A nanobody against a Nocardia recombinase domain

The target was a resolvase/invertase-type recombinase catalytic domain-containing protein from Nocardia, possibly just one domain of it: MTRPYMAPRPLGSSLPKAVGYLRLELSGSAWEREELALLELAGQHRYDLVKTLRIGPQVWEPVSRLLIVVRRMGAEAVVTPTLDHVGAPEEVQRVCHLIVGSPGLILPRLNSFGGGR

The starting design was a 122-residue nanobody: QVQLQESGGGLVQAGGSLRLSCAASGSTIRYYPVGWYRQAPGKEREFVATIGFSGRTKYADSVKGRFTISRDNAKNTVYLQMNSLKPEDTAVYYCAVTDGGDPYRPSSVEYWGQGTQVTVSS

Predicted starting complex, target first:
């Protein structure tokens, strides 16, 4: 796995945005601690965590909901506790970076010269 | 800013079939769930069917086994194949892009289409 390239920030710019993502059926009673941990994780990677989605089991398409929020907010990364929350990480990677708390992964946004297949 | 345009509605005898199309413009809808809803005169809009980002589908009990939803992302279009139509299926049918939440809740809809009339005669 290659590490993502993070360009130097121009002087005076704000941090890029991130969206936090939790599936409550996976977090169980730990969801509050995990939400706080996502804030810390985003900060460690120098992202402004602008929103955390806490998705209950009643949500039919949680990753679609996440990606809609990511696009709407102009976020460049998703932060999540483990890969189990996202399922298929490449679906997120087509849109933005994916930062995983355990086991501490950065899965970079995918580049595609094949375009919109 | 997504615009949705339904087509394929019309008058059909009970037991017949129709295929509805929902063409999206303005932006790709490939990353969003897309659903069909219907509204009979004097009734609230009700969920009919939805197809998710991954191709997963969900149907209202009243249409299971008779209706099939599908998508063609290359054409930015979603279809509803309606077989074994009944007079009770008479309604205006709306295509909708949703937020991935509960498809039975109207608050899950981000963009509505214009609607197409389906009339099933006895």

The site was a target loop bearing Trp60 and Glu61, together with a helical surface presenting Ser64, Arg65, Ile68, Arg71, Arg72 and Glu91. The binder's CDR1 lay along the helical surface, CDR2 mainly met the loop, and CDR3 reached both. Numbering is sequential along each chain and follows no antibody scheme.

All structures and binding outcomes here were computed, with no experimental measurement behind them. Each mutant was made from the best design so far and compared with it, and substitutions were carried forward only where stated.

Mutant 1. The binder was changed by R56I + D99S, and a large impairment of binding was predicted. Arg56 in CDR2 had rested against the target's Trp60 and hydrogen-bonded to its backbone, while Asp99 in CDR3 had formed a salt bridge with the target's Arg65. Isoleucine has no side-chain donor and serine no charge. The mutant could not be placed reliably on the target, and either loss may have been responsible.

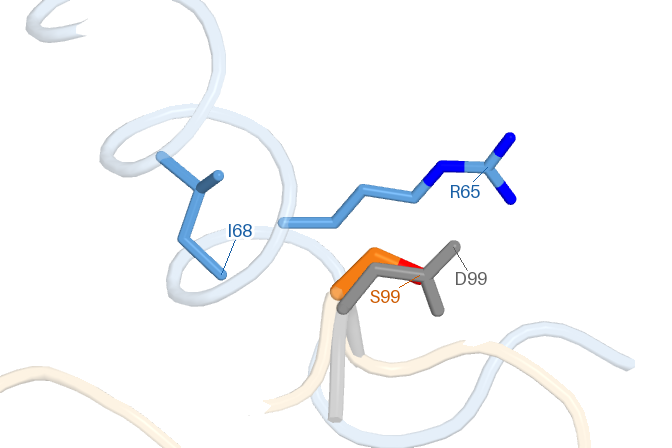
D99S is shown near the target's Arg65 and Ile68, with the old side chain gray, the new one orange and target residues blue. The close-ups each come from a single predicted structure, whose polar contacts are dashed; the text counts only contacts that most of the models share.

Mutant 2. According to the prediction, R30T + Y32W bound about as well as the starting design. In CDR1, neither arginine nor threonine at position 30 touched the target consistently, and Trp32 lay against the target's Ile68 as tyrosine had. A larger aromatic ring seemed to be tolerated there. Binder Arg56 gained a salt bridge to Glu61, and Asp99 a backbone hydrogen bond with Arg65, without net benefit.

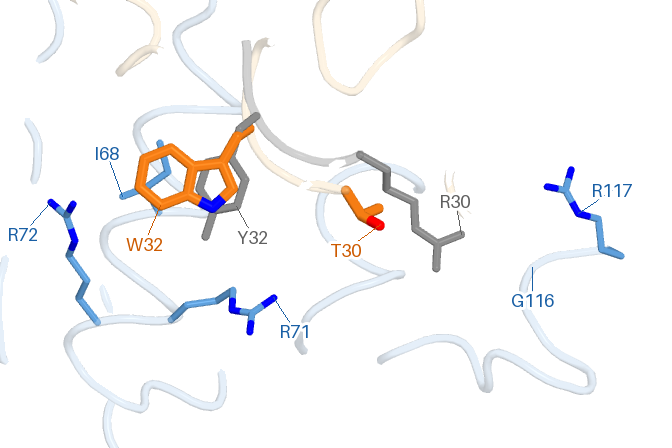
Y32W and R30T are shown with the target's Ile68, Arg71 and Arg72.

Mutant 3. The Y32L variant was predicted to bind less avidly than the starting design. Tyrosine had covered the target's Ile68, and with leucine the model found no dependable binding position. Leucine would ordinarily suit an isoleucine partner, so the position may have needed a flat ring more than hydrophobicity alone.

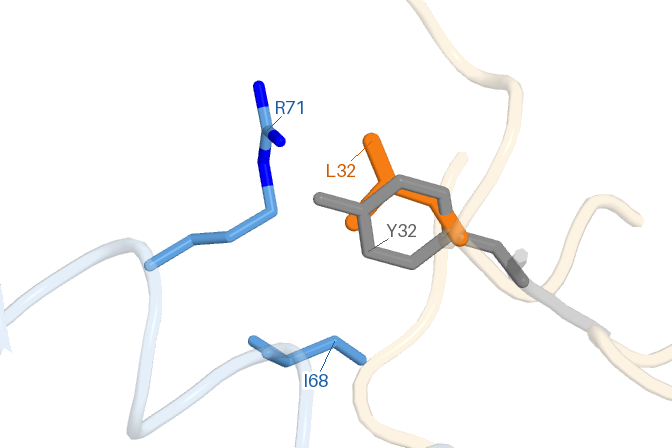
Y32L is shown with the target's Ile68 and Arg71.

Mutant 4. Introducing R56L lowered the predicted affinity and left the binder's placement uncertain. Leucine could in principle lie against the target's Trp60, but it could not replace arginine's hydrogen bond to that residue's backbone. This single substitution suggested that the arginine's reach and polar tip both had value.

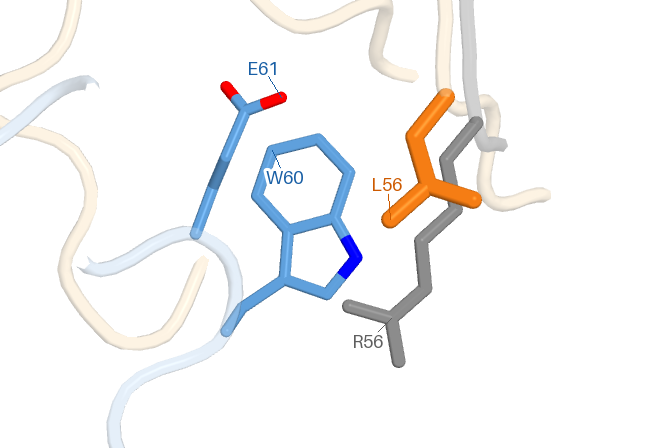
R56L is shown with the target's Trp60 and Glu61.

Mutant 5. Following R56K + G100D, the binder was expected to bind more weakly, and no reliable complex emerged. Lysine kept the charge at position 56 but lacked arginine's flat, multi-donor guanidinium group. Gly100 in CDR3 had made backbone-to-backbone hydrogen bonds with the target's Trp60 and Glu61. An aspartate there might have crowded this close approach or repelled Glu61, though the two substitutions could not be judged separately.

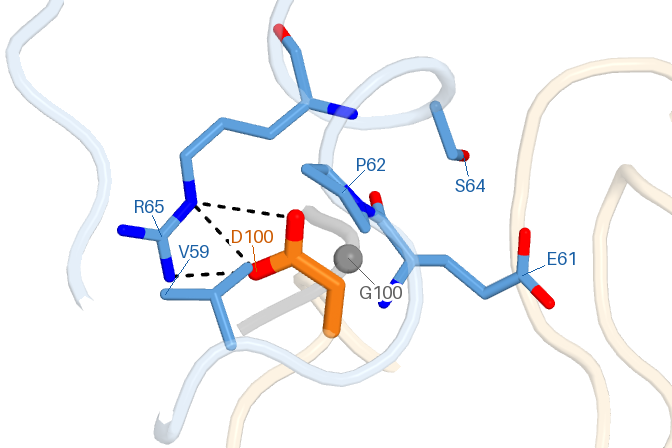
G100D is shown with the target's Val59, Glu61, Pro62, Ser64 and Arg65.

Mutant 6. The substitution Y32G led to a predicted impairment of binding. It removed the ring that had covered the target's Ile68 and probably loosened CDR1 as well. As with leucine at this position, the model could not settle on a complex.

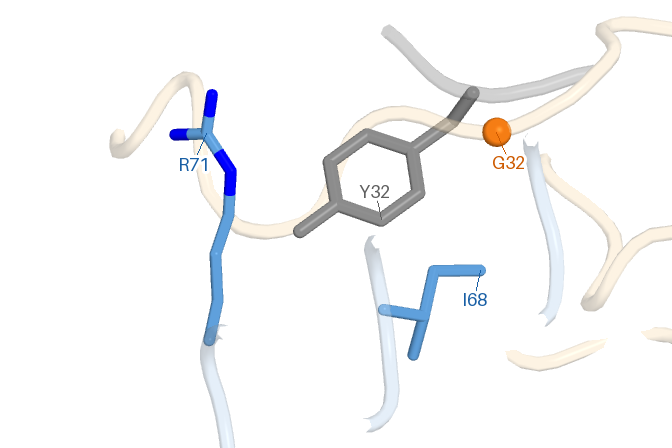
Y32G is shown with the target's Ile68 and Arg71.

Mutant 7. The prediction had T28D + Y32H binding far better than the starting design, and it became the best design so far. His32 kept an aromatic ring against the target's Ile68. Thr28 in CDR1 had made no lasting contact, whereas Asp28 brought a negative charge to the edge of the target's Arg71, although it only grazed that residue. Elsewhere, binder Tyr31 reached Val95, Ser54 gained a backbone hydrogen bond with Glu61, and Pro33 traded contact with Glu61 for Trp60. Charge complementarity and a smaller ring may both have helped, but neither was tested alone.

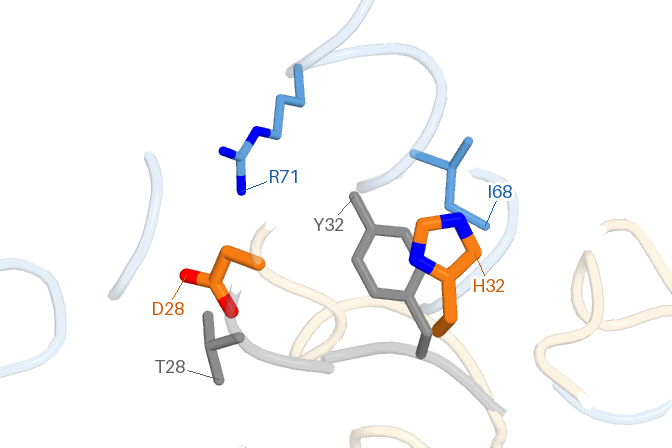
Y32H and T28D are shown with the target's Ile68 and Arg71.

Mutant 8. The R30K + E110D variant was expected to bind less avidly than the best design so far. Position 30 made no consistent contact with either side chain. Glu110 in CDR3 had formed a salt bridge with the target's Arg72, which the shorter aspartate did not keep. Insufficient reach was the likelier explanation, although the lysine could not be excluded.

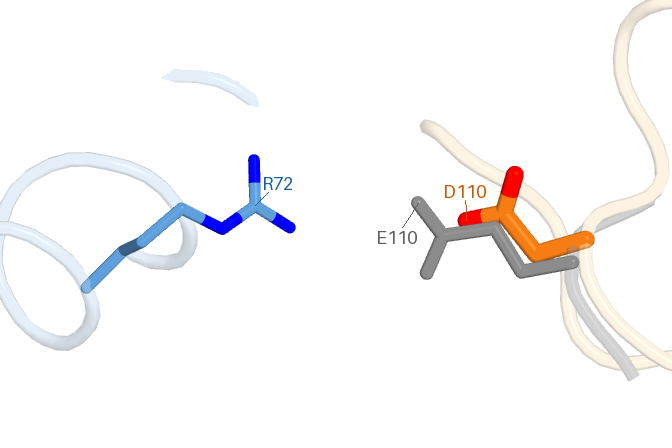
E110D is shown with the target's Arg72.

Mutant 9. Introducing Y31I raised the predicted affinity, and the substitution was carried forward. Tyr31 in CDR1 had lain against the target's Leu67, Arg71 and Val95. Isoleucine kept Leu67, Arg71 and a backbone hydrogen bond with Ser64, while exchanging Val95 for Ile68 and Phe113. A compact, branched side chain apparently fitted this largely nonpolar patch better. Binder Arg30 also came against Phe113, and Pro33 regained Glu61.

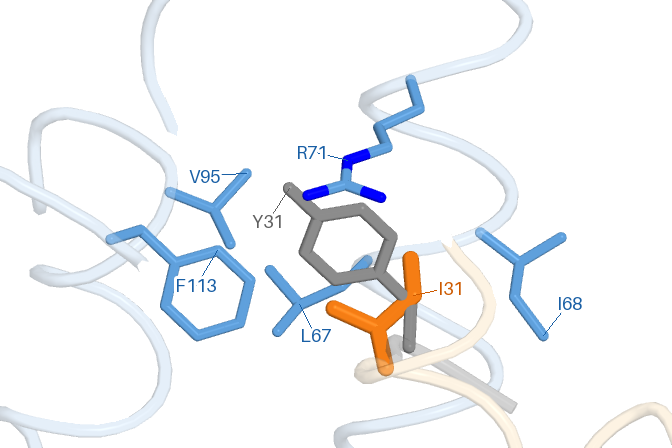
Y31I is shown with the target's Leu67, Ile68, Arg71, Val95 and Phe113.

Mutant 10. Following P33S, modelled binding was much weaker, with no trustworthy placement on the target. Pro33 in CDR1 had nestled against the target's Trp60, Glu61 and Ser64, where the loop met the helix. Serine probably gave up both the ring's nonpolar surface and its restraint on the binder's backbone.

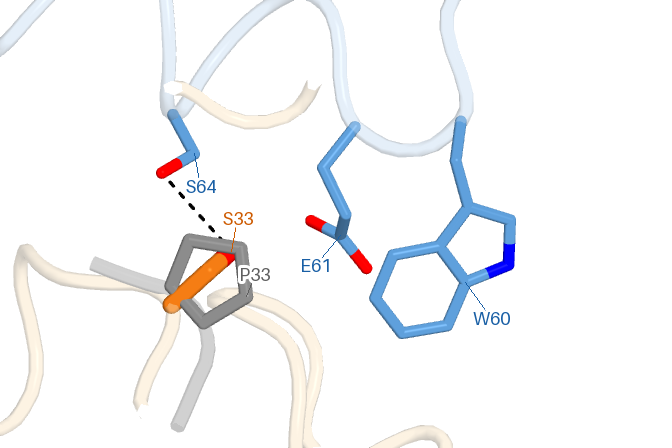
P33S is shown with the target's Trp60, Glu61 and Ser64.

Mutant 11. The binder was changed by R30Y, with essentially no net effect on predicted binding. Arg30 had touched the target's Phe113 and hydrogen-bonded to its backbone, but it had also held a positive charge close to Arg71. Tyrosine gave up all of this and only brushed Arg71, Arg94 and Val95, while binder Phe53 picked up Val63. Relief of repulsion may have balanced the lost contacts.

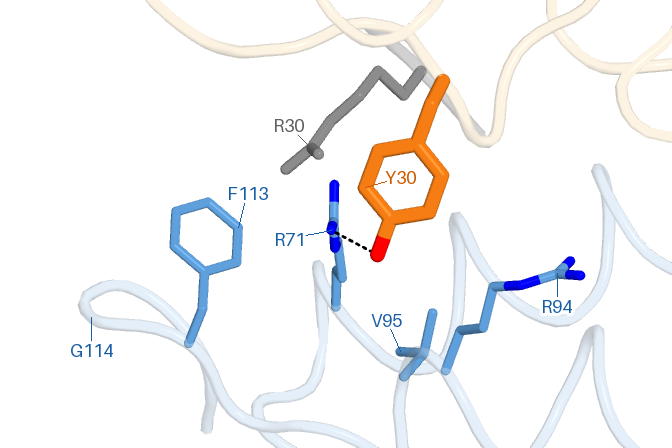
R30Y is shown with the target's Arg71, Arg94, Val95 and Phe113.

Mutant 12. According to the prediction, R30I + F53Q bound better than the best design so far, and both substitutions were kept. Ile30 removed the like charge beside the target's Arg71 and made only glancing contact with it. In CDR2, Phe53 had lain against Leu67, Glu91 and Phe113. Glutamine retained the backbone hydrogen bond with Glu61, sat against Ser64 and Glu91, and added a hydrogen bond to Glu91. An amide plausibly suited that acidic neighbor better than a phenyl ring, though the gain belonged to the pair.

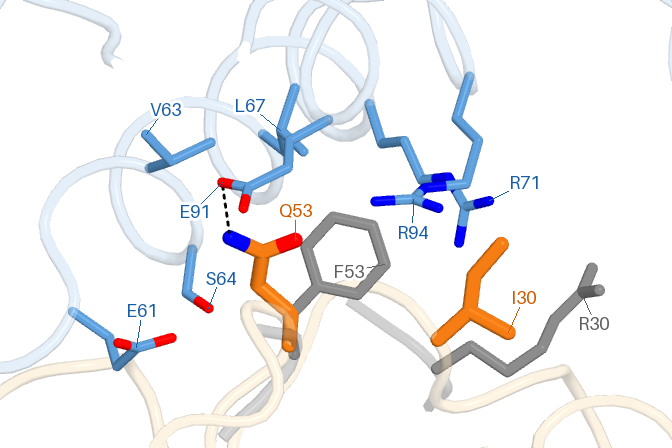
F53Q and R30I are shown with the target's Glu61, Ser64, Leu67, Arg71 and Glu91.

Mutant 13. The I31E variant was predicted to bind far less avidly than the best design so far. Glutamate formed a salt bridge with the target's Arg71 but lost isoleucine's fit against Leu67 and Ile68 and the backbone hydrogen bond with Ser64. Binder Asp28 lost the salt bridge it had by then formed with Arg71, His32 left Ile68, and Pro33 left Trp60. A new hydrogen bond from Gln53 to Ser64 did not compensate. The charge appeared to displace an existing ion pair while spoiling the nonpolar patch.

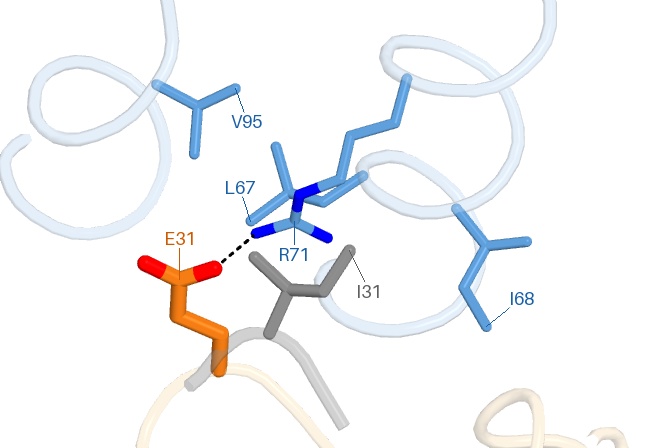
I31E is shown with the target's Leu67, Ile68, Arg71 and Val95.

Mutant 14. Introducing R56Y + D99Y sharply lowered the predicted affinity and left the complex ill-defined. Arg56 had engaged the target's Trp60 and formed a salt bridge with Glu61, while Asp99 had held Arg65 through a salt bridge and a backbone hydrogen bond. Two bulky, neutral rings could supply neither ion pair, and their separate costs remained unknown.

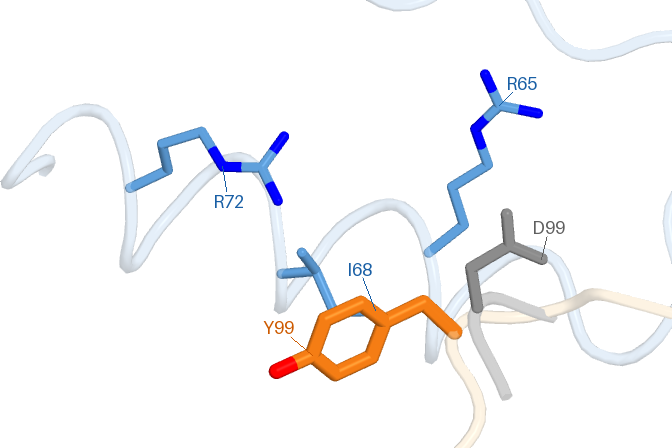
D99Y is shown with the target's Arg65, Ile68 and Arg72.

Mutant 15. Following D28N + I51F, the binder was expected to bind much more weakly. Asparagine, similar to aspartate in size but uncharged, reduced the salt bridge with the target's Arg71 to a marginal contact. In CDR2, Ile51 had just reached Trp60, and phenylalanine made no consistent contact. Binder Gln53 gained contact with Val63. The lost charge was a plausible cause, but the larger residue at position 51 could also have distorted CDR2.

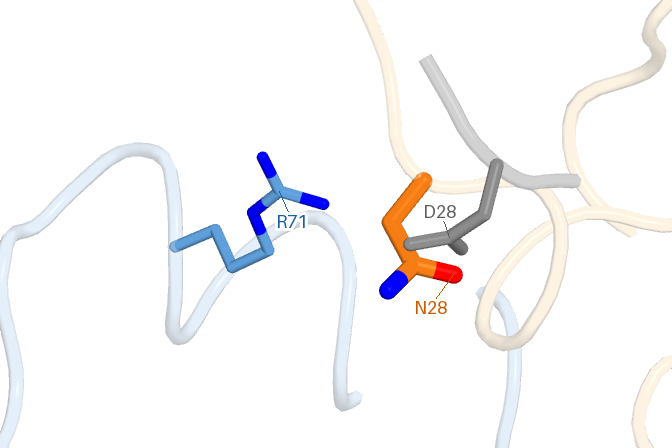
D28N is shown with the target's Arg71.

Mutant 16. The substitutions I31Y + K58L brought a predicted impairment of binding. The restored tyrosine touched the target's Leu67, Arg71 and Val95 but lost Ile68 and the backbone hydrogen bond with Ser64. Leu58 in CDR2 lay against Trp60 as lysine had. Binder Pro33 lost its contact with Glu61, and Arg56 its salt bridge to that residue. The result agreed with the earlier preference for isoleucine at position 31, so leucine's share was unclear.

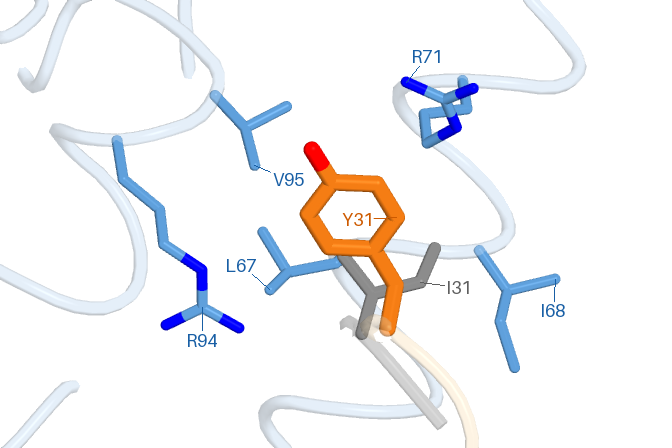
I31Y is shown with the target's Leu67, Ile68, Arg71 and Val95.

Mutant 17. The prediction had I30V + D99S binding worse than the best design so far. Position 30 merely exchanged a faint contact with the target's Arg71 for one with Arg94. Ser99 skimmed Ser64, Arg65 and Ile68, without aspartate's salt bridge or backbone hydrogen bond to Arg65. That loss was the more probable cause, in keeping with the other mutants that replaced Asp99.

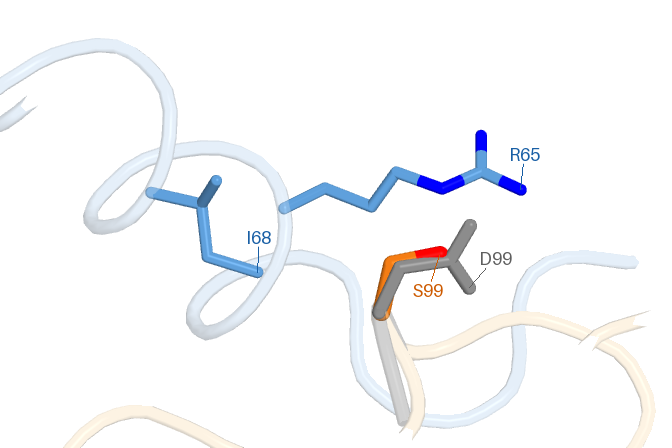
D99S is shown with the target's Arg65 and Ile68.

Mutant 18. The G52P variant was expected to bind far less avidly than the best design so far. Proline made fuller contact with the target's Trp60 and Glu61 than glycine had in this CDR2 position. However, binder Gln53 and Ser54 both lost their backbone hydrogen bonds with Glu61, and Gln53 left Ser64. The rigid ring probably denied CDR2 the shape those bonds required.

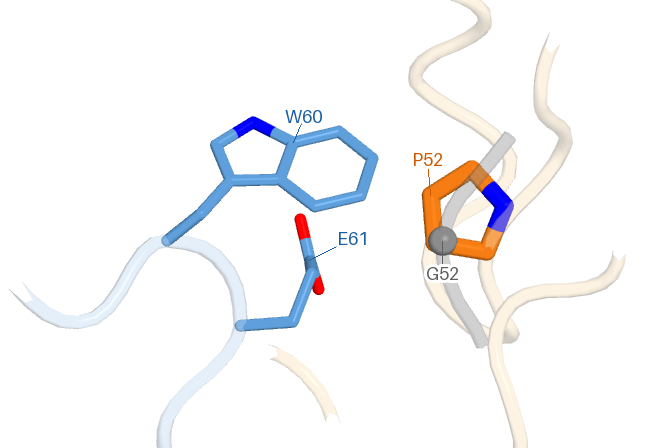
G52P is shown with the target's Trp60 and Glu61.

Mutant 19. Introducing H32Q + P33Y greatly lowered the predicted affinity, and no credible placement was found. Glutamine removed the aromatic ring from the target's Ile68, while tyrosine put a much larger side chain where proline had fitted against Trp60, Glu61 and Ser64. Either could have been harmful, given the earlier single substitutions at these positions.

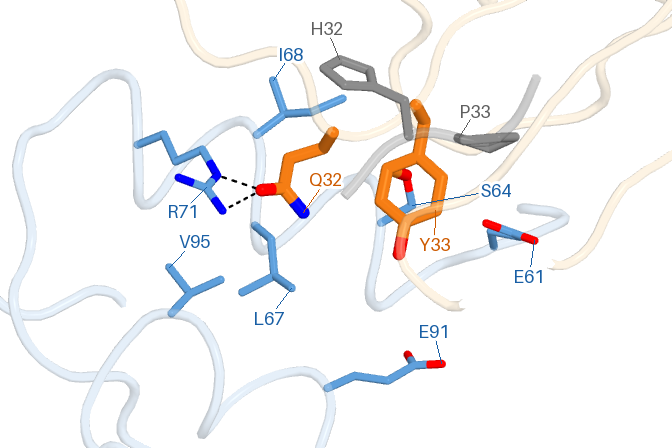
P33Y and H32Q are shown with the target's Glu61, Ser64, Leu67, Ile68, Arg71 and Glu91.

The best design overall was mutant 12, which carried T28D + R30I + Y31I + Y32H + F53Q. It was predicted to bind far better than the starting design, with a confidently modelled interface.

Its sequence was: QVQLQESGGGLVQAGGSLRLSCAASGSDIIIHPVGWYRQAPGKEREFVATIGQSGRTKYADSVKGRFTISRDNAKNTVYLQMNSLKPEDTAVYYCAVTDGGDPYRPSSVEYWGQGTQVTVSS

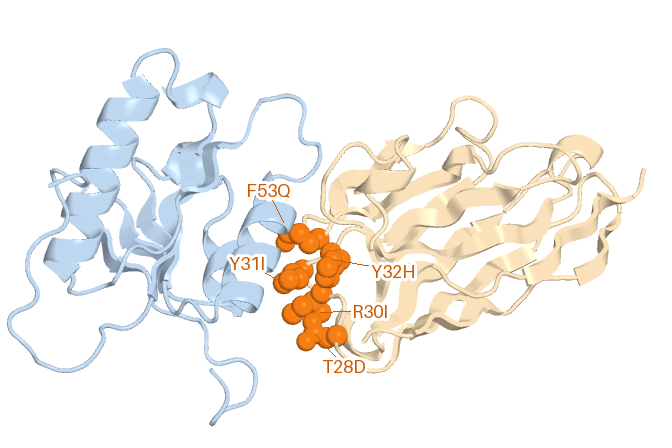
The final complex is shown with the target pale blue, the binder pale orange and the side chains that differ from the start as orange spheres.

The predictions favored a binder that enclosed the target's Trp60 and Glu61. Binder Pro33, Thr50, Arg56, Lys58 and Pro103 surrounded the tryptophan, while Gln53, Ser54 and Gly100 made backbone hydrogen bonds with this loop. Proline at 33, glycine at 52 and arginine at 56 had the clearest support from single substitutions. Along the helical surface, the preferred arrangement was a branched nonpolar residue at 31 against Leu67 and Ile68, an aromatic ring at 32 over Ile68, and a polar amide at 53 beside Glu91. Acidic side chains matched the target's arginines: Asp28 with Arg71, Asp99 with Arg65 and the longer Glu110 with Arg72. The evidence for these acids and for Gln53 came from paired substitutions and was less direct. Position 30 appeared comparatively tolerant.

The predictions argued against neutralizing or shortening those acids, placing a charge at 31, removing the ring at 32 or 33, and putting proline at 52. An added salt bridge or closer contact did not pay when it came at the expense of the surrounding fit.